Fitting a nanobody to the MPN domain of Patl_0046

A patch of protein that mixes oily side chains with charged ones poses two problems for a binder. It has to cover the hydrocarbon closely enough to displace water, while leaving each nearby charge either solvated or paired. The MPN domain of UPF0758 protein Patl_0046, from Pseudoalteromonas atlantica, offers such a patch: a mostly helical surface where leucines lie among arginines, a lysine and acidic residues.

The target sequence is: VFNSAQQTKHFLIAQLRDEPNEVFGMLLLDSQHQLIKFRKMFFGTIDSASVYPRVLVKQALEDNAAAVILTHNHPSGVAEPSQADEHITARIISAMSLLDIKVLDHLVVGDGVAVSFAERGLI

The binder is a nanobody, and it starts as: EVQLVESGGGLVQPGRSLTLSCAASGFTIGDYLLGWYRQAPGKQRELVAAIIDDVIVYADSVKGRFTISRDNAKNSIYLQMNSLRPEDTALYYCAILIFYLDSDGPQDFKVYWGQGTQVTVSS

Predicted structure:
């Protein structure tokens, strides 16, 4: 059960701690916001050209998700969201909303820390 | 110019069936995300059914009663609506989501909407 940003941050920090490279993933949630699955979707250098909203939308539909939480790690350890992160997040939100899938947050994971778009007012 | 034209709506009694058609022109429907949406008076537009590649999703309210399909040879999308109920009364739209590679940034998409066809289910 994910009923706080802290629970989500701790989960994602633990899930991504062993990743040597950038990973973009998402938590797939049901209509009660219970976790269906965590999926790592894209690997390697993560930028706007390497993250495909079509692939994310298709996977969310396959998993019958009502909501998602986006995440990626910065192997540098600095969890500050970039302008590119904001741009891709906006595109994913727009695509998901047409399929009635809510994007609840995007968490950027650094070294033992995670930054929430929602807490920053970026969503 | 891309155009989507819906047809097949009408007034029917509860329990009956209708088939909606959406003819596309100006492009080939191919592998894009294809969807049917509906909007009842005073309500927001909602997803009814969507198809992307081999993935099909239905709104919970229509599962088991409605079937989305496509015919690439006729460049058309269909919605078979069985066991119609008064709550299915709405203006029905087809839509196509085309995901573009944006050379100046992250991948983007564009949505094309039809003008809609009215379905009224009443005794």
């Amino acid at each position: 059960v994910f009923n706080s940003a802290q629970q989500t941050k701790h989960f994602l920090i633990a899930q991504l701690r062993d990743e040597p490279n950038e990973v973009f993933g998402m938590l797939l949630l049901d209509s009660q916001h219970q976790l269906i699955k965590f999926r790592k979707m894209f690997f390697g250098t993560i930028d706007s050209a390497s993250v495909y909203p079509r692939v994310l939308v298709k996977q969310a539909l396959e998993d019958n998700a009502a909501a998602v939480i986006l995440t990626h790690n910065h192997p540098s350890g600095v969890a500050e969201p970039s302008q590119a992160d904001e741009h891709i997040t906006a595109r994913i939100i727009s695509a998901m909303s047409l399929l009635d899938i809510k994007v609840l947050d995007h968490l950027v994971v650094g070294d033992g820390v995670a930054v929430s778009f929602a807490e920053r007012g970026l969503i | 110019e891309v155009q989507l034209v819906e047809s097949g709506g009408g007034l029917v009694q509860p329990g009956r069936s209708l088939t909606l058609s959406c003819a596309a022109s100006g492009f080939t429907i191919g592998d894009y995300l294809l969807g049917w949406y509906r909007q009842a008076p005073g309500k927001q537009r909602e997803l009814v059914a969507a198809i992307i590649d081999d993935v099909i999703v239905y709104a919970d309210s229509v599962k088991g009663r409605f079937t989305i399909s496509r015919d690439n040879a006729k460049n058309s999308i269909y919605l078979q609506m069985n066991s119609l109920r008064p709550e299915d009364t709405a203006l029905y739209y087809c839509a196509i989501l085309i995901f573009y590679l944006d050379s100046d940034g992250p991948q983007d998409f564009k949505v094309y909407w039809g003008q809609g066809t009215q379905v009224t289910v009443s005794s």

Residues are numbered sequentially along each chain, not by an antibody scheme, and CDR1, CDR2 and CDR3 are the nanobody's binding loops. The structures and binding effects are computed, not measured, and may be mistaken. Each variant makes one change to the running best, initially the starting design, and is compared with it.

Changing leucine 33 to glutamine, in CDR1, is predicted to weaken binding greatly. The binder's Leu33 rests against target Leu99, hydrocarbon on hydrocarbon, whereas with glutamine the nanobody cannot be placed reliably on the target. A likely reason is that an amide gives up water here and finds no hydrogen-bond partner in return. Leucine stays.

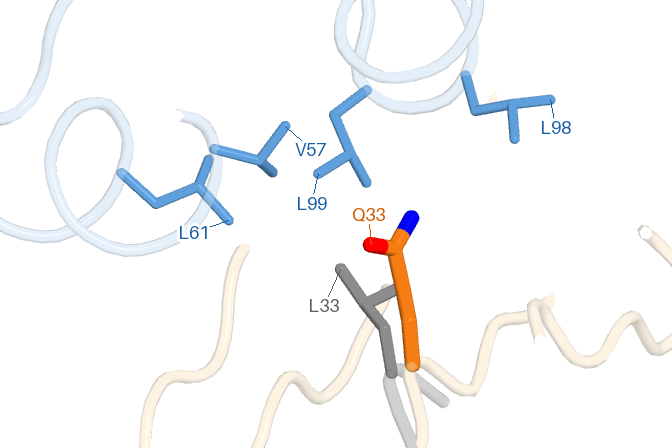
Leucine 33 to glutamine, with the old side chain in gray, the new one in orange, and target Val57, Leu61, Leu98 and Leu99 in blue. The close-ups each come from a single predicted structure, whose polar contacts are dashed; the discussion ignores those that don't recur across predictions.

Also in CDR1, aspartate 31 to serine ranks about the same. Both residues hydrogen-bond to target Arg54 through their own backbone, which probably explains why the negative charge is dispensable. The binder's Pro106 loses touch with target His87 at no evident cost. The starting design remains the running best.

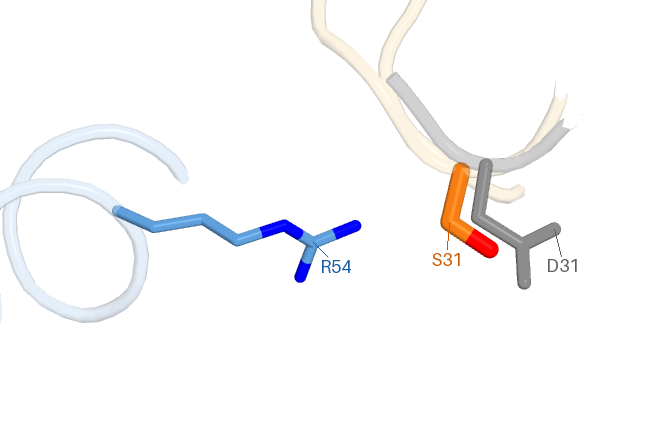
Aspartate 31 to serine, beside target Arg54.

In CDR3, phenylalanine 109 to tyrosine ranks lower. The phenylalanine lies across target Ser94, Ala95 and Leu98. Tyrosine keeps the first two and adds a hydrogen bond to the Ala95 backbone, but gives up Leu98, and binder Pro106 again leaves target His87. The new polar bond seems not to repay the lost nonpolar contact, and the change is dropped.

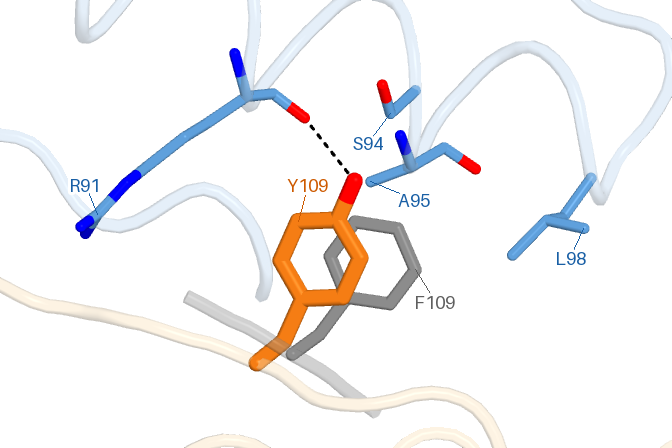
Phenylalanine 109 to tyrosine, with target Arg91, Ser94, Ala95 and Leu98.

Back in CDR1, tyrosine 32 to lysine is predicted to strengthen binding. Neither side chain has a lasting contact with the target. Elsewhere, binder Phe99 reaches target Ala95, while two framework contacts lapse: Tyr37 against target Leu98, and the hydrogen bond from the Leu47 backbone to target Asp100. These shifts do not clearly explain the gain, which may be indirect. Lys32 is carried forward.

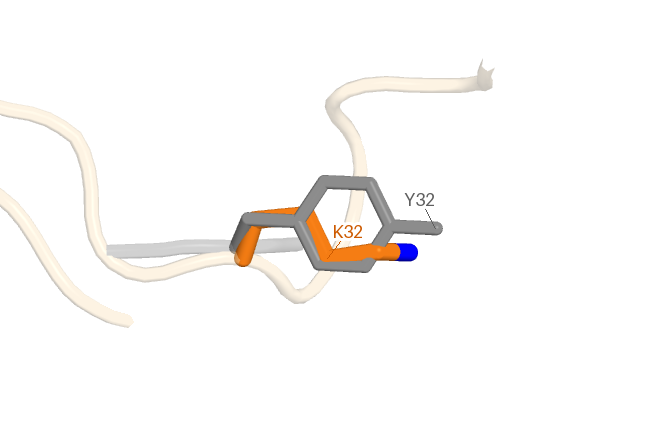
Tyrosine 32 to lysine, with no target residue near enough to be drawn.

With leucine 101 changed to phenylalanine in CDR3, the design ranks higher. Both residues lean on target Tyr52. Along the same loop, Pro106 now meets target Ser48 and Gln107 hydrogen-bonds to the backbone of target Arg54, while Phe99 lets go of target Ala95. Two aromatic rings can fit together well, but the benefit could also come from how the loop settles. Phe101 joins Lys32 in the running best.

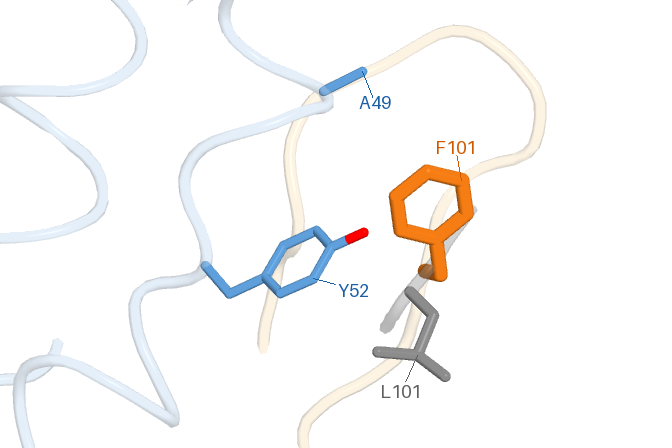
Leucine 101 to phenylalanine, near target Ala49 and Tyr52.

In CDR2, valine 55 to histidine ranks far lower. Valine nestles among target Lys58, Leu61 and Glu62, where even the charged residues offer hydrocarbon stems. Histidine touches and hydrogen-bonds to Glu62 but abandons the other two. CDR3 is disturbed as well: Phe109 trades target Leu98 for target Arg91, and Asp108 no longer lies against that arginine. The larger, more polar ring may shift the way the whole nanobody sits. Valine is retained.

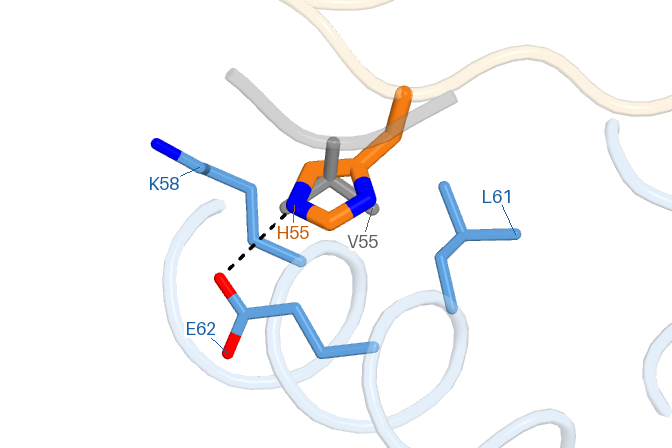
Valine 55 to histidine, with target Lys58, Leu61 and Glu62.

At the same position, valine 55 to isoleucine is predicted to weaken binding. Isoleucine keeps all of valine's neighbors, yet binder Ile52 loses target Lys58 and binder Pro106 loses target Ser48. The binder's Gln107 moves toward target Ala49, bonding to that backbone instead of Arg54's. Since the chemistry is nearly unchanged, this result and the histidine together suggest limited room. The running best keeps its valine.

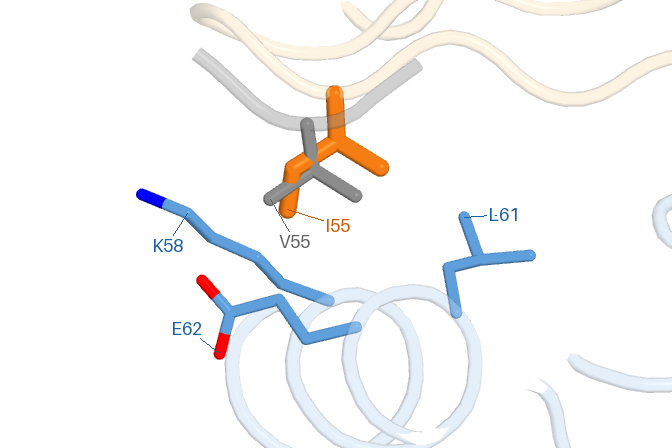
Valine 55 to isoleucine, with target Lys58, Leu61 and Glu62.

Changing phenylalanine 109 to alanine in CDR3 sends the design far down the ranking. The ring covers target Ser94, Ala95 and Leu98, and a lone methyl group holds on to none of them. Read alongside the tyrosine variant, this suggests that the position needs both bulk and a nonpolar edge. Phe109 stays.

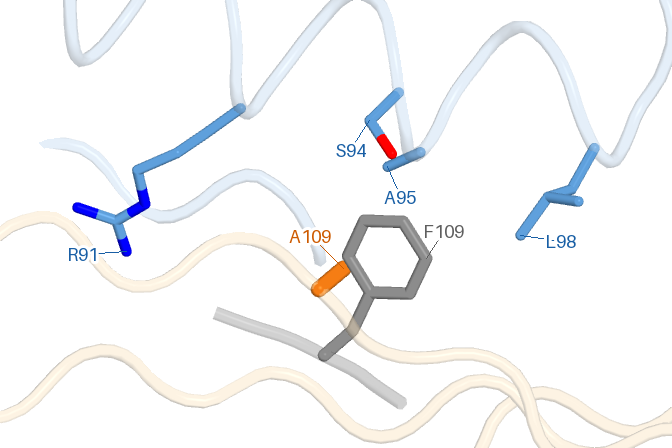
Phenylalanine 109 to alanine, with target Arg91, Ser94, Ala95 and Leu98.

In CDR2, aspartate 54 to serine leaves predicted binding about level. The aspartate sits near target Glu62, another negative charge, while serine makes no persistent contact. In CDR3, Asp102 gains a salt bridge to target Arg91 and Pro106 touches target His87. Removing a repulsion sounds useful, but water may already screen this one. The change is not kept.

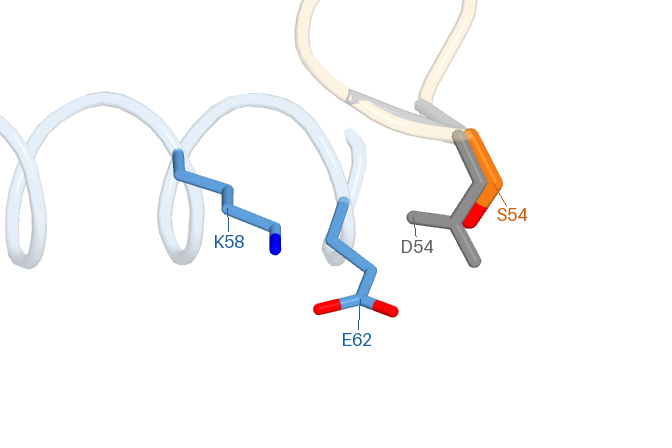
Aspartate 54 to serine, near target Lys58 and Glu62.

Proline 106 to glutamine, in CDR3, is predicted to strengthen binding. Proline simply rests on target Ser48. Glutamine keeps that contact, extends it to target Ala49 and hydrogen-bonds to the serine. The loop also engages target Arg91 more fully, through a salt bridge from Asp102 and a hydrogen bond from the Gln107 backbone. A flexible amide plausibly suits the serine's polar character, and removing proline may let the loop adjust. Gln106 enters the running best alongside Lys32 and Phe101.

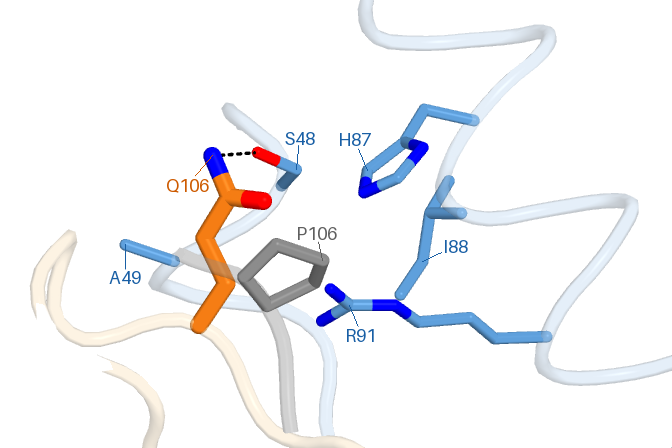
Proline 106 to glutamine, with target Ser48, Ala49, His87, Ile88 and Arg91.

Two positions along, aspartate 108 to arginine makes little difference to the ranking. The aspartate lies against target Arg91 and forms a salt bridge with it. Arginine keeps the contact but puts like charges together, and the bridge from binder Asp102 disappears too. The binder's Gln106 meanwhile touches and hydrogen-bonds to Arg91, which may compensate. Charge pairing here looks optional, though the running best keeps Asp108.

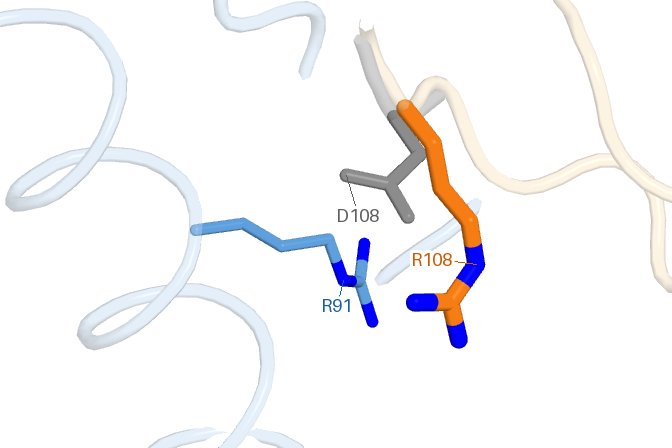
Aspartate 108 to arginine, beside target Arg91.

In the binder's CDR2, valine 57 to isoleucine ranks on a par with the running best. Either side chain sits against target Leu61. This position apparently has room for an extra carbon, unlike position 55, but gains nothing from it. Valine remains.

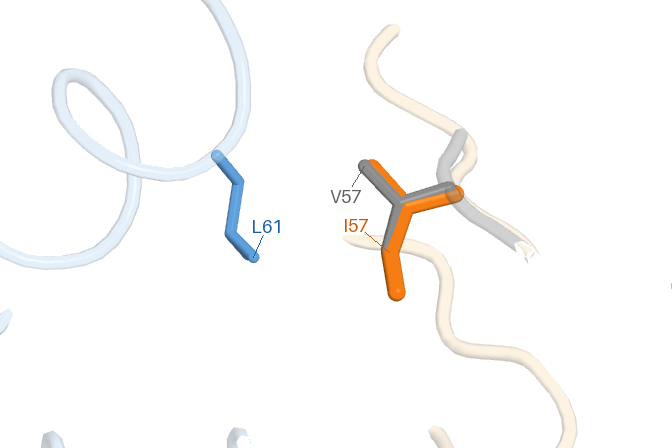
Binder valine 57 to isoleucine, beside target Leu61.

Changing phenylalanine 101 to proline in CDR3 leaves predicted binding much as it was. The phenylalanine touches target Tyr52, whereas proline has no consistent partner. That argues against ring-to-ring contact as the source of the earlier gain over leucine. Perhaps phenylalanine and proline both support a suitable loop shape, but the contacts do not settle it. Phe101 is kept.

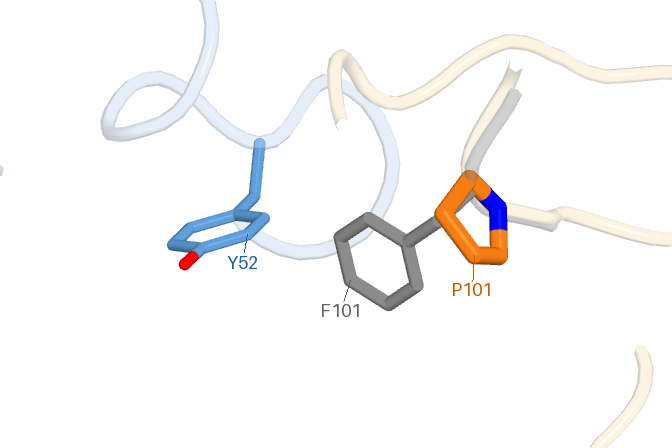
Phenylalanine 101 to proline, near target Tyr52.

In CDR2, aspartate 53 to alanine has no clear effect on the ranking. The aspartate forms salt bridges with target Arg54 and Lys58 and lies along the lysine, which alanine only grazes. Surface salt bridges often earn little more than the cost of pulling their charges away from water, and that may be the case here. The running best is unchanged.

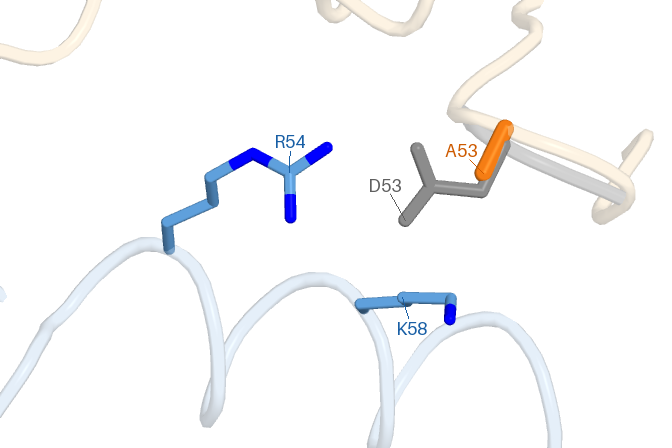
Aspartate 53 to alanine, with target Arg54 and Lys58.

Glutamine 107 to isoleucine, in CDR3, is predicted to weaken binding sharply. Glutamine lies against target Tyr52 and Pro53, hydrogen-bonds to the backbone of target Arg54, and bonds to target Arg91 through its own backbone. Isoleucine touches target Ala49, Tyr52 and Pro53 but makes neither hydrogen bond. Other links fall away too, from binder Leu47, Phe101 and Asp102 to target Asp100, Tyr52 and Arg91, respectively. The amide probably anchors the loop in a way that hydrocarbon cannot, and Gln107 stays.

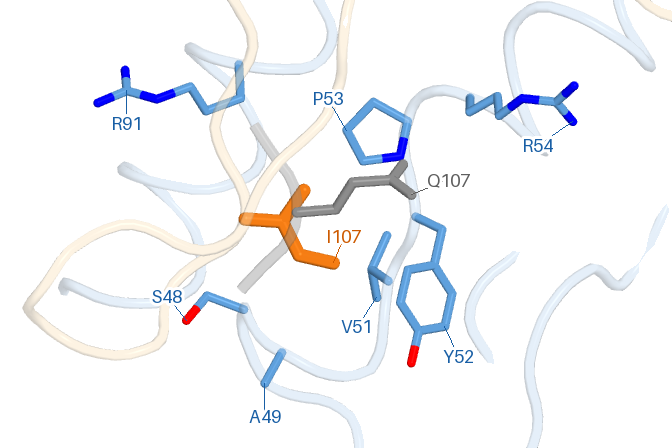
Glutamine 107 to isoleucine, among target residues including Ala49, Tyr52, Pro53, Arg54 and Arg91.

The best design overall carries tyrosine 32 to lysine, leucine 101 to phenylalanine and proline 106 to glutamine. It ranks far higher than the start, and its interface is predicted with confidence, including both framework contacts that lapse when Lys32 first appears.

Its sequence is: EVQLVESGGGLVQPGRSLTLSCAASGFTIGDKLLGWYRQAPGKQRELVAAIIDDVIVYADSVKGRFTISRDNAKNSIYLQMNSLRPEDTALYYCAILIFYFDSDGQQDFKVYWGQGTQVTVSS

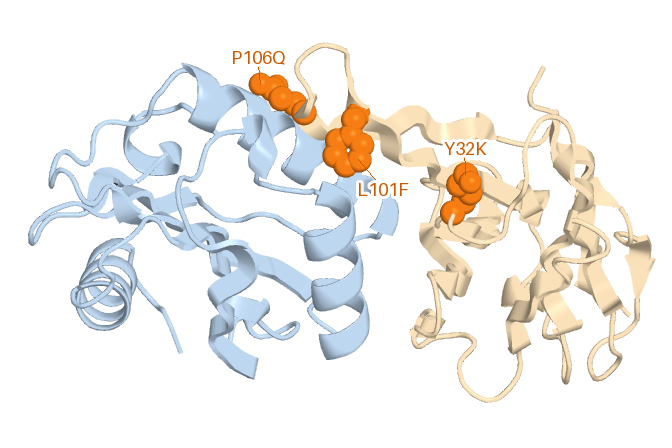
The final complex, with the target in pale blue, the binder in pale orange and the side chains that differ from the start as orange spheres.

For this target, the predictions favor close nonpolar cover for its leucines: binder Leu33 on target Leu99, the large ring of binder Phe109 over target Ser94, Ala95 and Leu98, and a compact valine at binder position 55 beside target Leu61. The binder's Tyr37, Leu47, Leu97 and Val111 add to that cover in the model, though no variant tests them.

They also favor well-placed neutral hydrogen bonds from CDR3, with glutamine at 106 for target Ser48 and glutamine at 107 for the backbone of target Arg54. Lysine at binder position 32 and phenylalanine or proline at 101 are preferred for less obvious reasons. The binder's charges at 31, 53, 54 and 108 each appear replaceable, at least one at a time. What the predictions advise against is a polar side chain at 33, extra bulk at 55, shrinking the ring at 109 or adding a hydroxyl to it, and exchanging the amide at 107 for hydrocarbon.